The surface this binder covers is a mostly helical patch on a bacterial addiction module antidote protein of the HigA family. It offers aromatic and aliphatic side chains for packing, acidic side chains for charge pairing, and loops whose backbone is available for hydrogen bonds.

Target sequence: MMKRKPTHPGEFVREDILEEFSLSRKQLAELLGVSEKTVSELADQRRGLSPDMALRIGRFTKTNPKTWMNLQITWDLWEASTKKSASIRKVRPFVEPDLVGQS

The starting design is a minibinder of 92 residues: MEELEEELEELEERLREKGILDELLNLRGLLRLRSRLILENEPDIDDEEMEDVFSRIFHSAFYPDDADEEDKEIYEEMIRLGNAVFREERAR

The two are predicted to dock like this:
């Protein structure tokens, strides 16, 4: 169900990678070949997960990078729907007039 | 509980001996990560679907194309223990 607040990909990085494997943010950054700032901002949920990072994390943990990107997509849709729900609801679904008999 | 942990430790040692598992990682942690990723992406998945998804994920990530009979045994144990870890995660 997509109605609950989804888990930001940074939470998985912080809990399931950094904490679970007892890695410092610097160590993980070195292992992934990125800056410590990139790891820290992702782990603190100040930055979204990029495709580049999904590929690096997927290779390191032997997980599918598409699964990681789905986490980010789900978060982005939830965040957008929460922040702009009123204006989004004003968009009317397209209905071809000849399909509904022209009322 | 203690039996699952002992089985995970035994399989972990075999994976390290074959050079499959990095020393910085551990098997329970990887299985937990995969379980939590699946639950976040498909929270309504049933046990039968989970076994299929888990099998495909392990096959692509750990199972070489030229696997021998020992590799197949290890792979089957990874699936079985992976499902056990998944059930623990779902129950939380």
């Amino acid at each position: 169900m997509m109605k609950r607040k989804p888990t930001h990909p940074g939470e998985f990085v912080r809990e399931d990678i950094l904490e679970e494997f007892s890695l410092s943010r610097k160590q993980l950054a070195e292992l992934l070949g990125v800056s410590e700032k990139t790891v820290s901002e992702l782990a603190d949920q100040r930055r979204g997960l990029s495709p580049d990072m999904a590929l690096r994390i997927g290779r390191f943990t032997k997980t599918n990078p598409k699964t990681w990107m789905n986490l980010q997509i789900t978060w982005d849709l939830w965040e957008a729907s929460t922040k702009k729900s009123a204006s989004i609801r004003k968009v009317r679904p397209f209905v071809e007039p000849d399909l509904v008999g022209q009322s | 509980m203690e039996e699952l942990e002992e089985e995970l430790e035994e399989l972990e040692e075999r994976l390290r001996e074959k050079g499959i598992l990095d020393e910085l990682l551990n098997l329970r942690g990887l299985l937990r990560l995969r379980s939590r990723l699946i639950l976040e992406n498909e929270p309504d998945i049933d046990d039968e679907e989970m076994e299929d998804v888990f099998s495909r994920i392990f096959h692509s990530a750990f199972y070489p194309d030229d696997a021998d009979e020992e590799d197949k045994e290890i792979y089957e144990e990874m699936i079985r223990l992976g499902n056990a870890v998944f059930r623990e995660e779902r129950a939380r």

All structures and binding changes here come from computational prediction, and none from experiment.

At the start, the binder's second helix supplies most of the interface. Its L30, L33 and L37 lie against a surface that includes target F21, W68 and F12, while its R32, R36 and E40 form salt bridges with target E20, D16 and R4, respectively. In the preceding binder loop, L24 meets target L31, and L25 meets target F21 and F60. Each design is built on, and compared with, the best so far, called the baseline.

The first design, L30R+R32D, scores far below the starting baseline. Binder L30 originally rests against target F21, and R32 pairs with target E20. The replacements put a charge at a nonpolar contact and an acid beside an acid. Either could be costly, but the model cannot place this binder reliably, so the explanation rests on the old contacts.

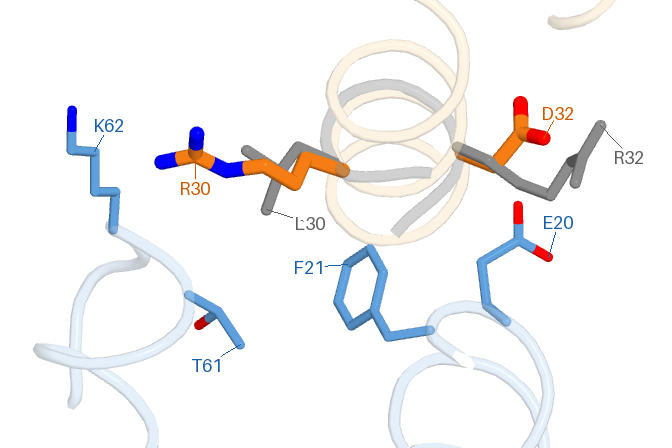
L30R+R32D near target E20, F21, T61 and K62, with old side chains in gray, new ones in orange and target residues in blue. Here and below, any dashes link polar atoms that lie close in one sampled model; a bond that most other predictions lack is treated as absent in the text.

With L24Y+R34Q+R36F, predicted binding is greatly reduced, and no dependable complex emerges. In the baseline, binder L24 touches target L31, R34 hydrogen-bonds to the backbone of target K62, and R36 lies against target F12 while pairing with D16. Phenylalanine cannot keep that salt bridge, which is one plausible cause among three simultaneous changes.

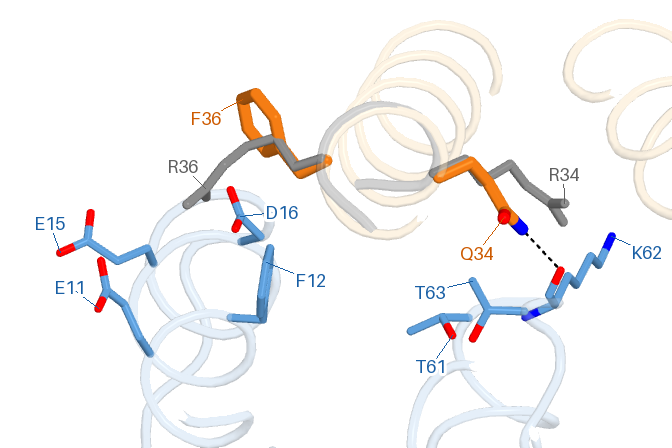
R36F and R34Q among target F12, E15, D16 and K62.

L33K+R36F is predicted to diminish binding sharply. Binder L33 sits among target D16, T61 and W68, where a lysine would probably have to bury some of its charge. The arginine at binder position 36 is also gone again. With the binder's placement uncertain, we cannot say which matters more.

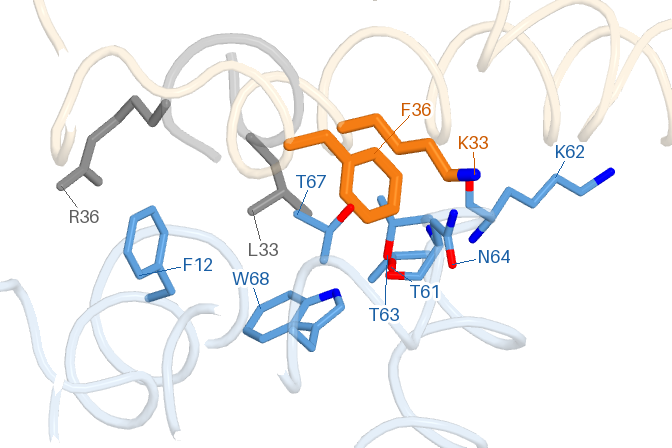
L33K+R36F superimposed on the earlier pose, near target F12, T61 and W68.

N26T+D65E scores above the baseline and takes its place. Binder N26 leans on target F21, whereas the threonine only grazes E20 and F21. Binder position 65, also in a loop, has no lasting contact with the target as either acid. The contacts do not explain this gain.

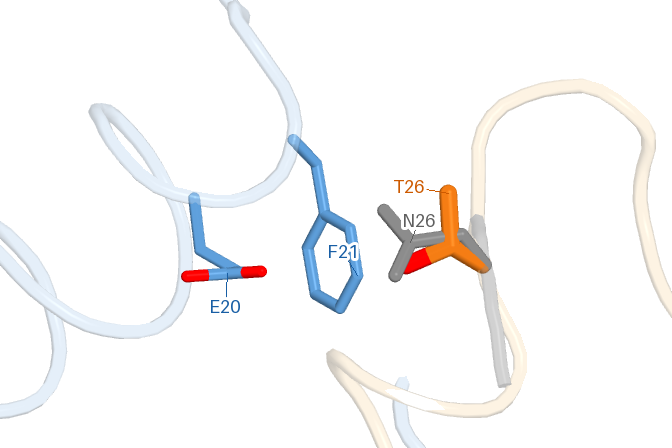
N26T beside target E20 and F21.

The design carrying R32E+L37I is less likely to bind, by the model. At binder position 32, a salt bridge to target E20 gives way to a negative charge close to that same glutamate. Isoleucine at 37 keeps contact with target F12, T67, W68 and L71 but loses T63. Repulsion seems the likelier cause, although the pair does not isolate it.

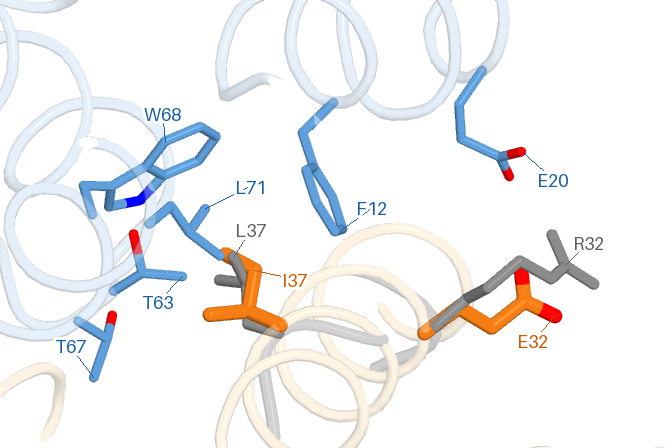
R32E+L37I with target E20, F12, T67, W68 and L71.

For I20A+R34Y, predicted binding is improved, and both replacements are carried forward. Like the arginine, binder Y34 rests on target T63, but its hydrogen bond goes to the backbone of T61 instead of K62. Elsewhere, the backbone of binder A61 gains a hydrogen bond to target K62, a residue that binder position 20 only brushes before and after. A better fit around this target loop may account for the gain, with the credit belonging to the pair.

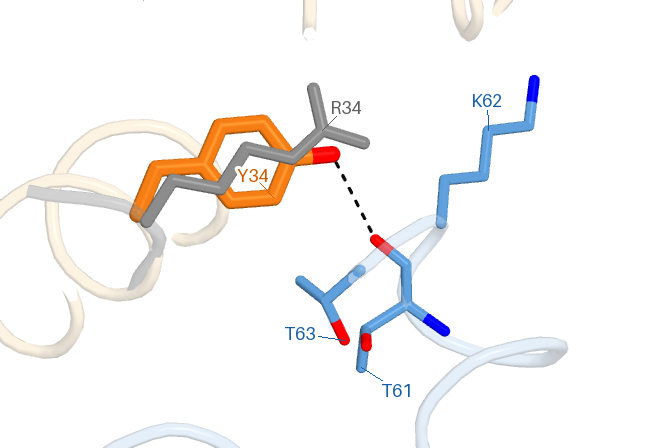
R34Y alongside target T61, K62 and T63.

R36N+L39Q scores far below the new baseline, and the model settles on no clear binding arrangement. In the baseline, binder R36 forms salt bridges with target E11, E15 and D16, while L39 scarcely reaches target R4. Asparagine is short and neutral, so losing the arginine's hold on this acidic cluster is the natural suspect.

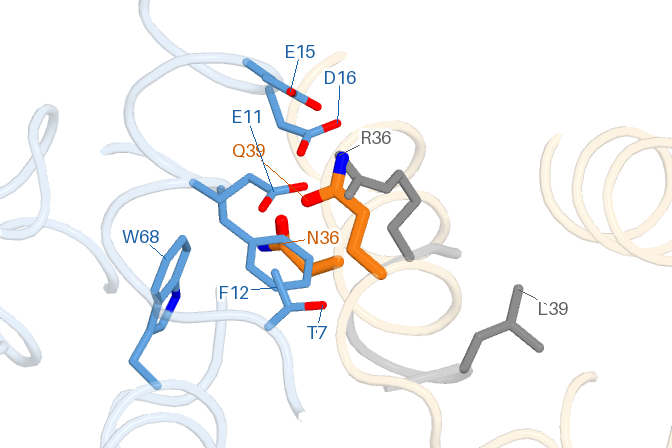
R36N+L39Q overlaid on the earlier pose, with target E11, F12, E15 and D16.

Y34H+L37I leaves predicted binding essentially unchanged, so the baseline stays. Binder H34 still contacts target T63 and hydrogen-bonds to the loop backbone, now at K62. Binder I37 keeps target T67 and W68 while trading F12 for L71, and L33 picks up target T63. A polar ring replaces a polar ring and one aliphatic side chain replaces another, which probably explains the tolerance.

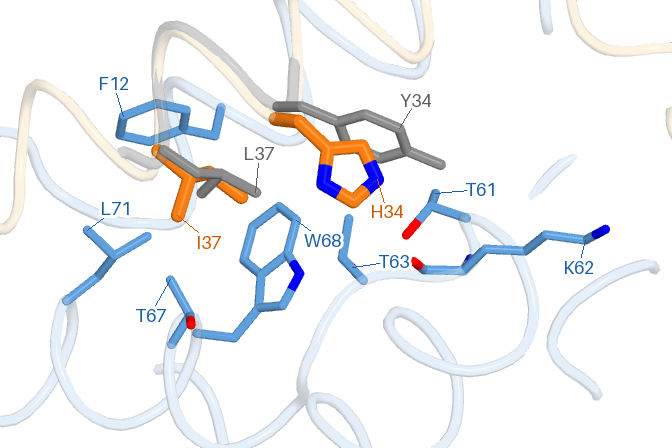
Y34H+L37I against target K62, T63, T67, W68 and L71.

Next comes L25P+G29P, which is predicted to diminish binding. Binder P25 retains target F21 but loses F60, and neighboring L24 shifts from target L31 to K62. Some contacts grow: binder P29 presses against target E20 and F21, which the glycine only skims, and R32 adds packing with E20. Proline restricts the backbone and lacks an amide hydrogen, so distortion of the loop or second helix may outweigh these additions.

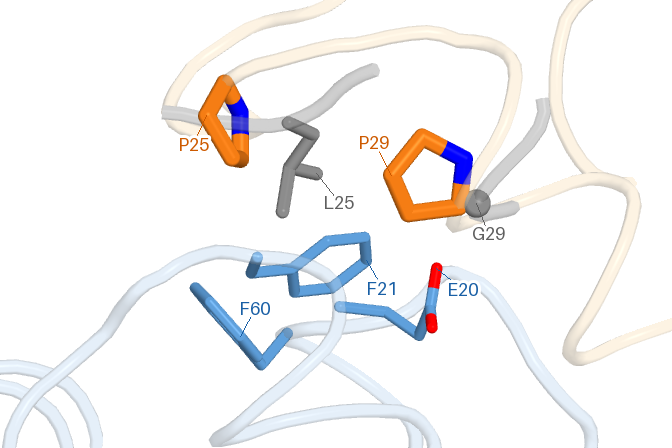
L25P+G29P next to target E20, F21 and F60.

By the model, L24S+R36Y is much less likely to bind. There is no trustworthy structure from which to read new contacts. Serine offers target L31 less nonpolar surface than leucine does, and tyrosine offers target E11, E15 and D16 no positive charge. This resembles the earlier designs that remove binder R36.

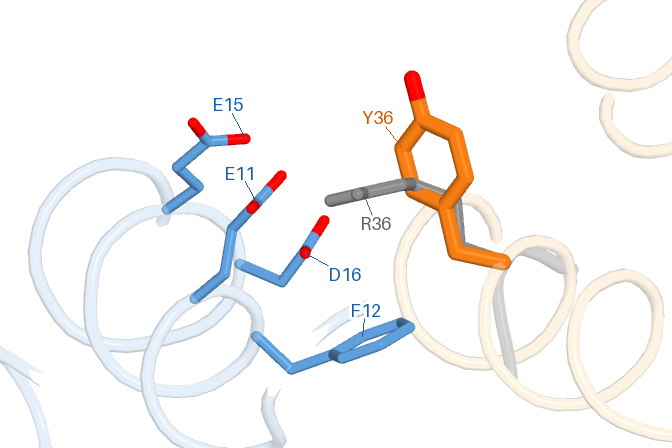
R36Y placed on the earlier pose, facing target E11, F12, E15 and D16.

L24D+R32K is predicted to boost binding and becomes the baseline. Binder D24 still touches target L31, and K32 preserves the salt bridge with target E20. Lysine thus supplies the positive charge that the acidic replacements at 32 take away. The partners are the same as before, however, so they do not reveal why the pair does better.

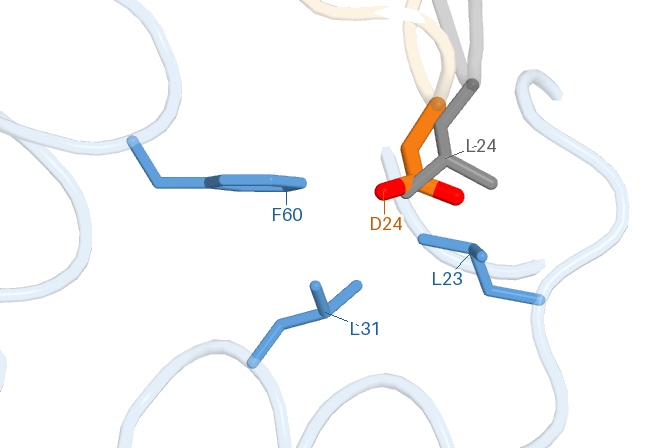
L24D near target L23, L31 and F60.

L21V+L25Q scores about level with the baseline and is not kept. Binder position 21 makes no persistent target contact either way. Binder Q25 maintains packing with target F21 and F60, and adds a hydrogen bond to the F60 backbone. Meanwhile, the backbones of binder A20 and A61 lose their hydrogen bonds to target K62, so gain and loss may cancel.

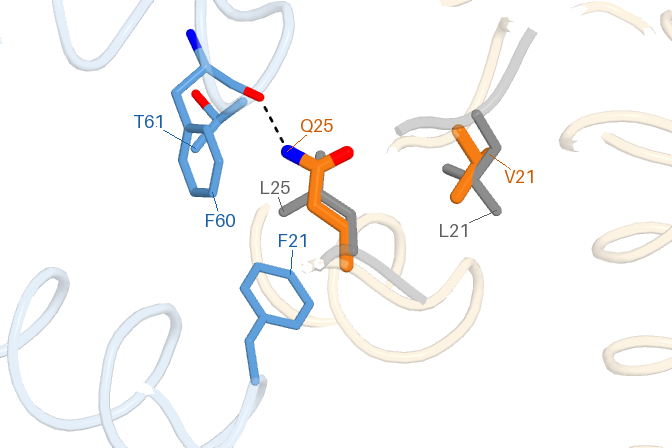
L21V+L25Q with target F21, F60 and T61.

Under E17A+M50A+E88I, predicted binding is about the same, and the baseline holds. These positions lie in the binder's first, third and fourth helices. None engages the target consistently before or after replacement, which fits the neutral result.

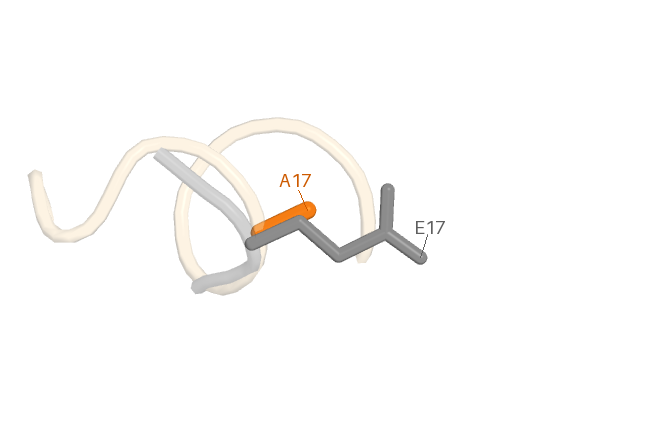
E17A on the binder, with no target residue near enough to draw.

The design with L25Q+F58L+H59S scores above the baseline and is adopted. Binder Q25 again lies against target F21 and F60 and bonds to the F60 backbone, and the same hydrogen bonds to target K62 disappear. Binder positions 58 and 59, in the third helix, have no stable target contacts. Since L25Q gives no net gain alongside L21V, the accompanying replacements appear to matter, perhaps through the binder's own packing.

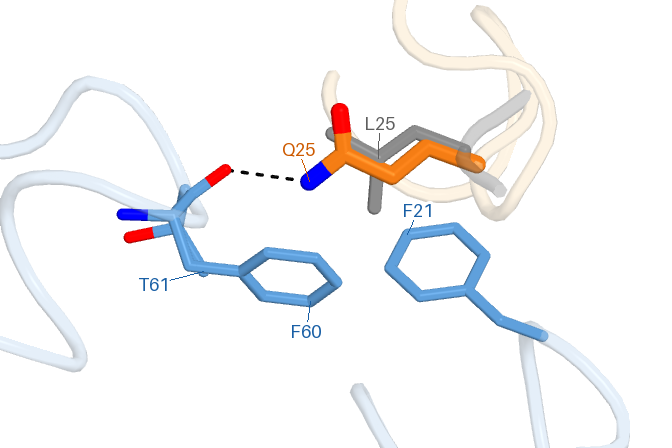
L25Q beside target F21, F60 and T61.

Y34R+L39H greatly reduces predicted binding, and the binder takes up a different pose. Binder R34 leaves the tyrosine's partner, target T63, to contact F21, T61 and K62, bonding to the backbone of the latter two. Binder position 39 moves from the fringe of target R4 to F21 and the backbone of E20. These new contacts belong to a rearranged interface and cannot be treated as additions to the old one. The starting design accommodates R34, so H39 or the changed background may drive the shift.

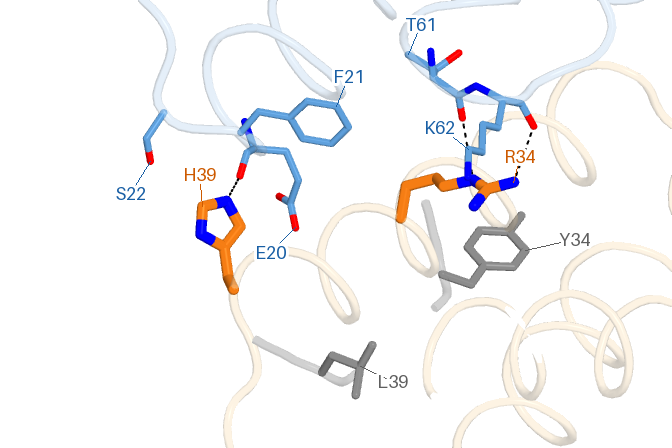
Y34R+L39H near target E20, F21, T61 and K62, with the old binder superimposed on the new pose.

Y34A+L37M scores below the baseline. Alanine at binder position 34 gives up both the hydrogen bond to the target T61 backbone and the contact with T63. Binder M37 keeps target F12 and T67 and extends to W68 and L71, while L33 gains target F12. The broader nonpolar contact apparently fails to make up for releasing the target loop, though methionine could carry a cost of its own.

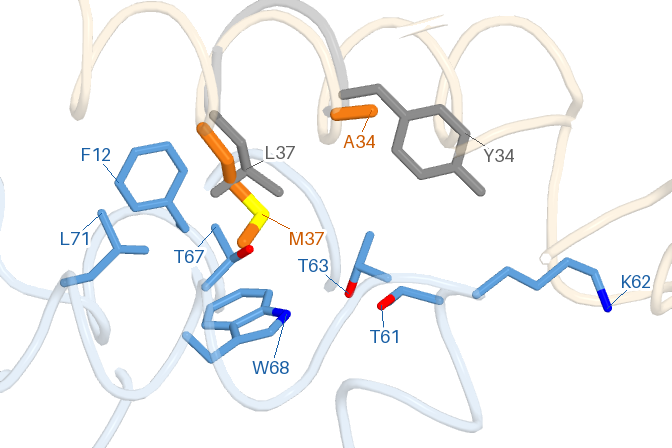
Y34A+L37M among target F12, T61, T63, W68 and L71.

The best design overall is the one produced by L25Q+F58L+H59S, which also inherits N26T+D65E, I20A+R34Y and L24D+R32K. It scores far above the start, and its interface is predicted with confidence.

Final sequence: MEELEEELEELEERLREKGALDEDQTLRGLLKLYSRLILENEPDIDDEEMEDVFSRILSSAFYPEDADEEDKEIYEEMIRLGNAVFREERAR

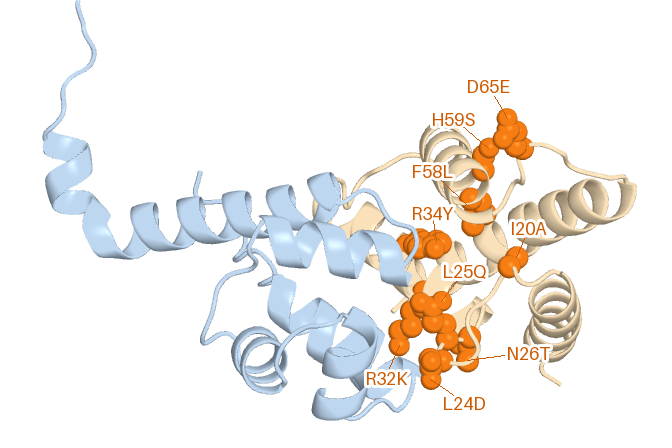
The final complex, with the target in pale blue, the binder in pale orange and side chains that differ from the start as orange spheres.

What does this target want from a binder? Since every design combines replacements, single-position preferences are inferences. The predictions favor a helix with nonpolar side chains at binder positions 30, 33 and 37, covering the target surface around F21, W68 and F12. They also favor complementary charges: arginine at 36 for target E15 and D16, and lysine or arginine at 32 for target E20. Binder E40 pairs with target R4 and hydrogen-bonds to T7, and binder A61 and F62 rest against target K62, though these positions are never varied.

At binder position 34, the predictions favor a side chain that can both lie against target T63 and hydrogen-bond to the nearby backbone, as tyrosine and histidine do. In the binder loop, position 25 is best kept in contact with both target F21 and F60, through leucine or glutamine, and position 24 accepts aspartate beside target L31. The changes to avoid, by the model, are removing binder R36, placing an acid at 32, introducing charge at 30 or 33, trimming 34 to alanine, combining R34 with H39, and putting prolines at 25 and 29 together.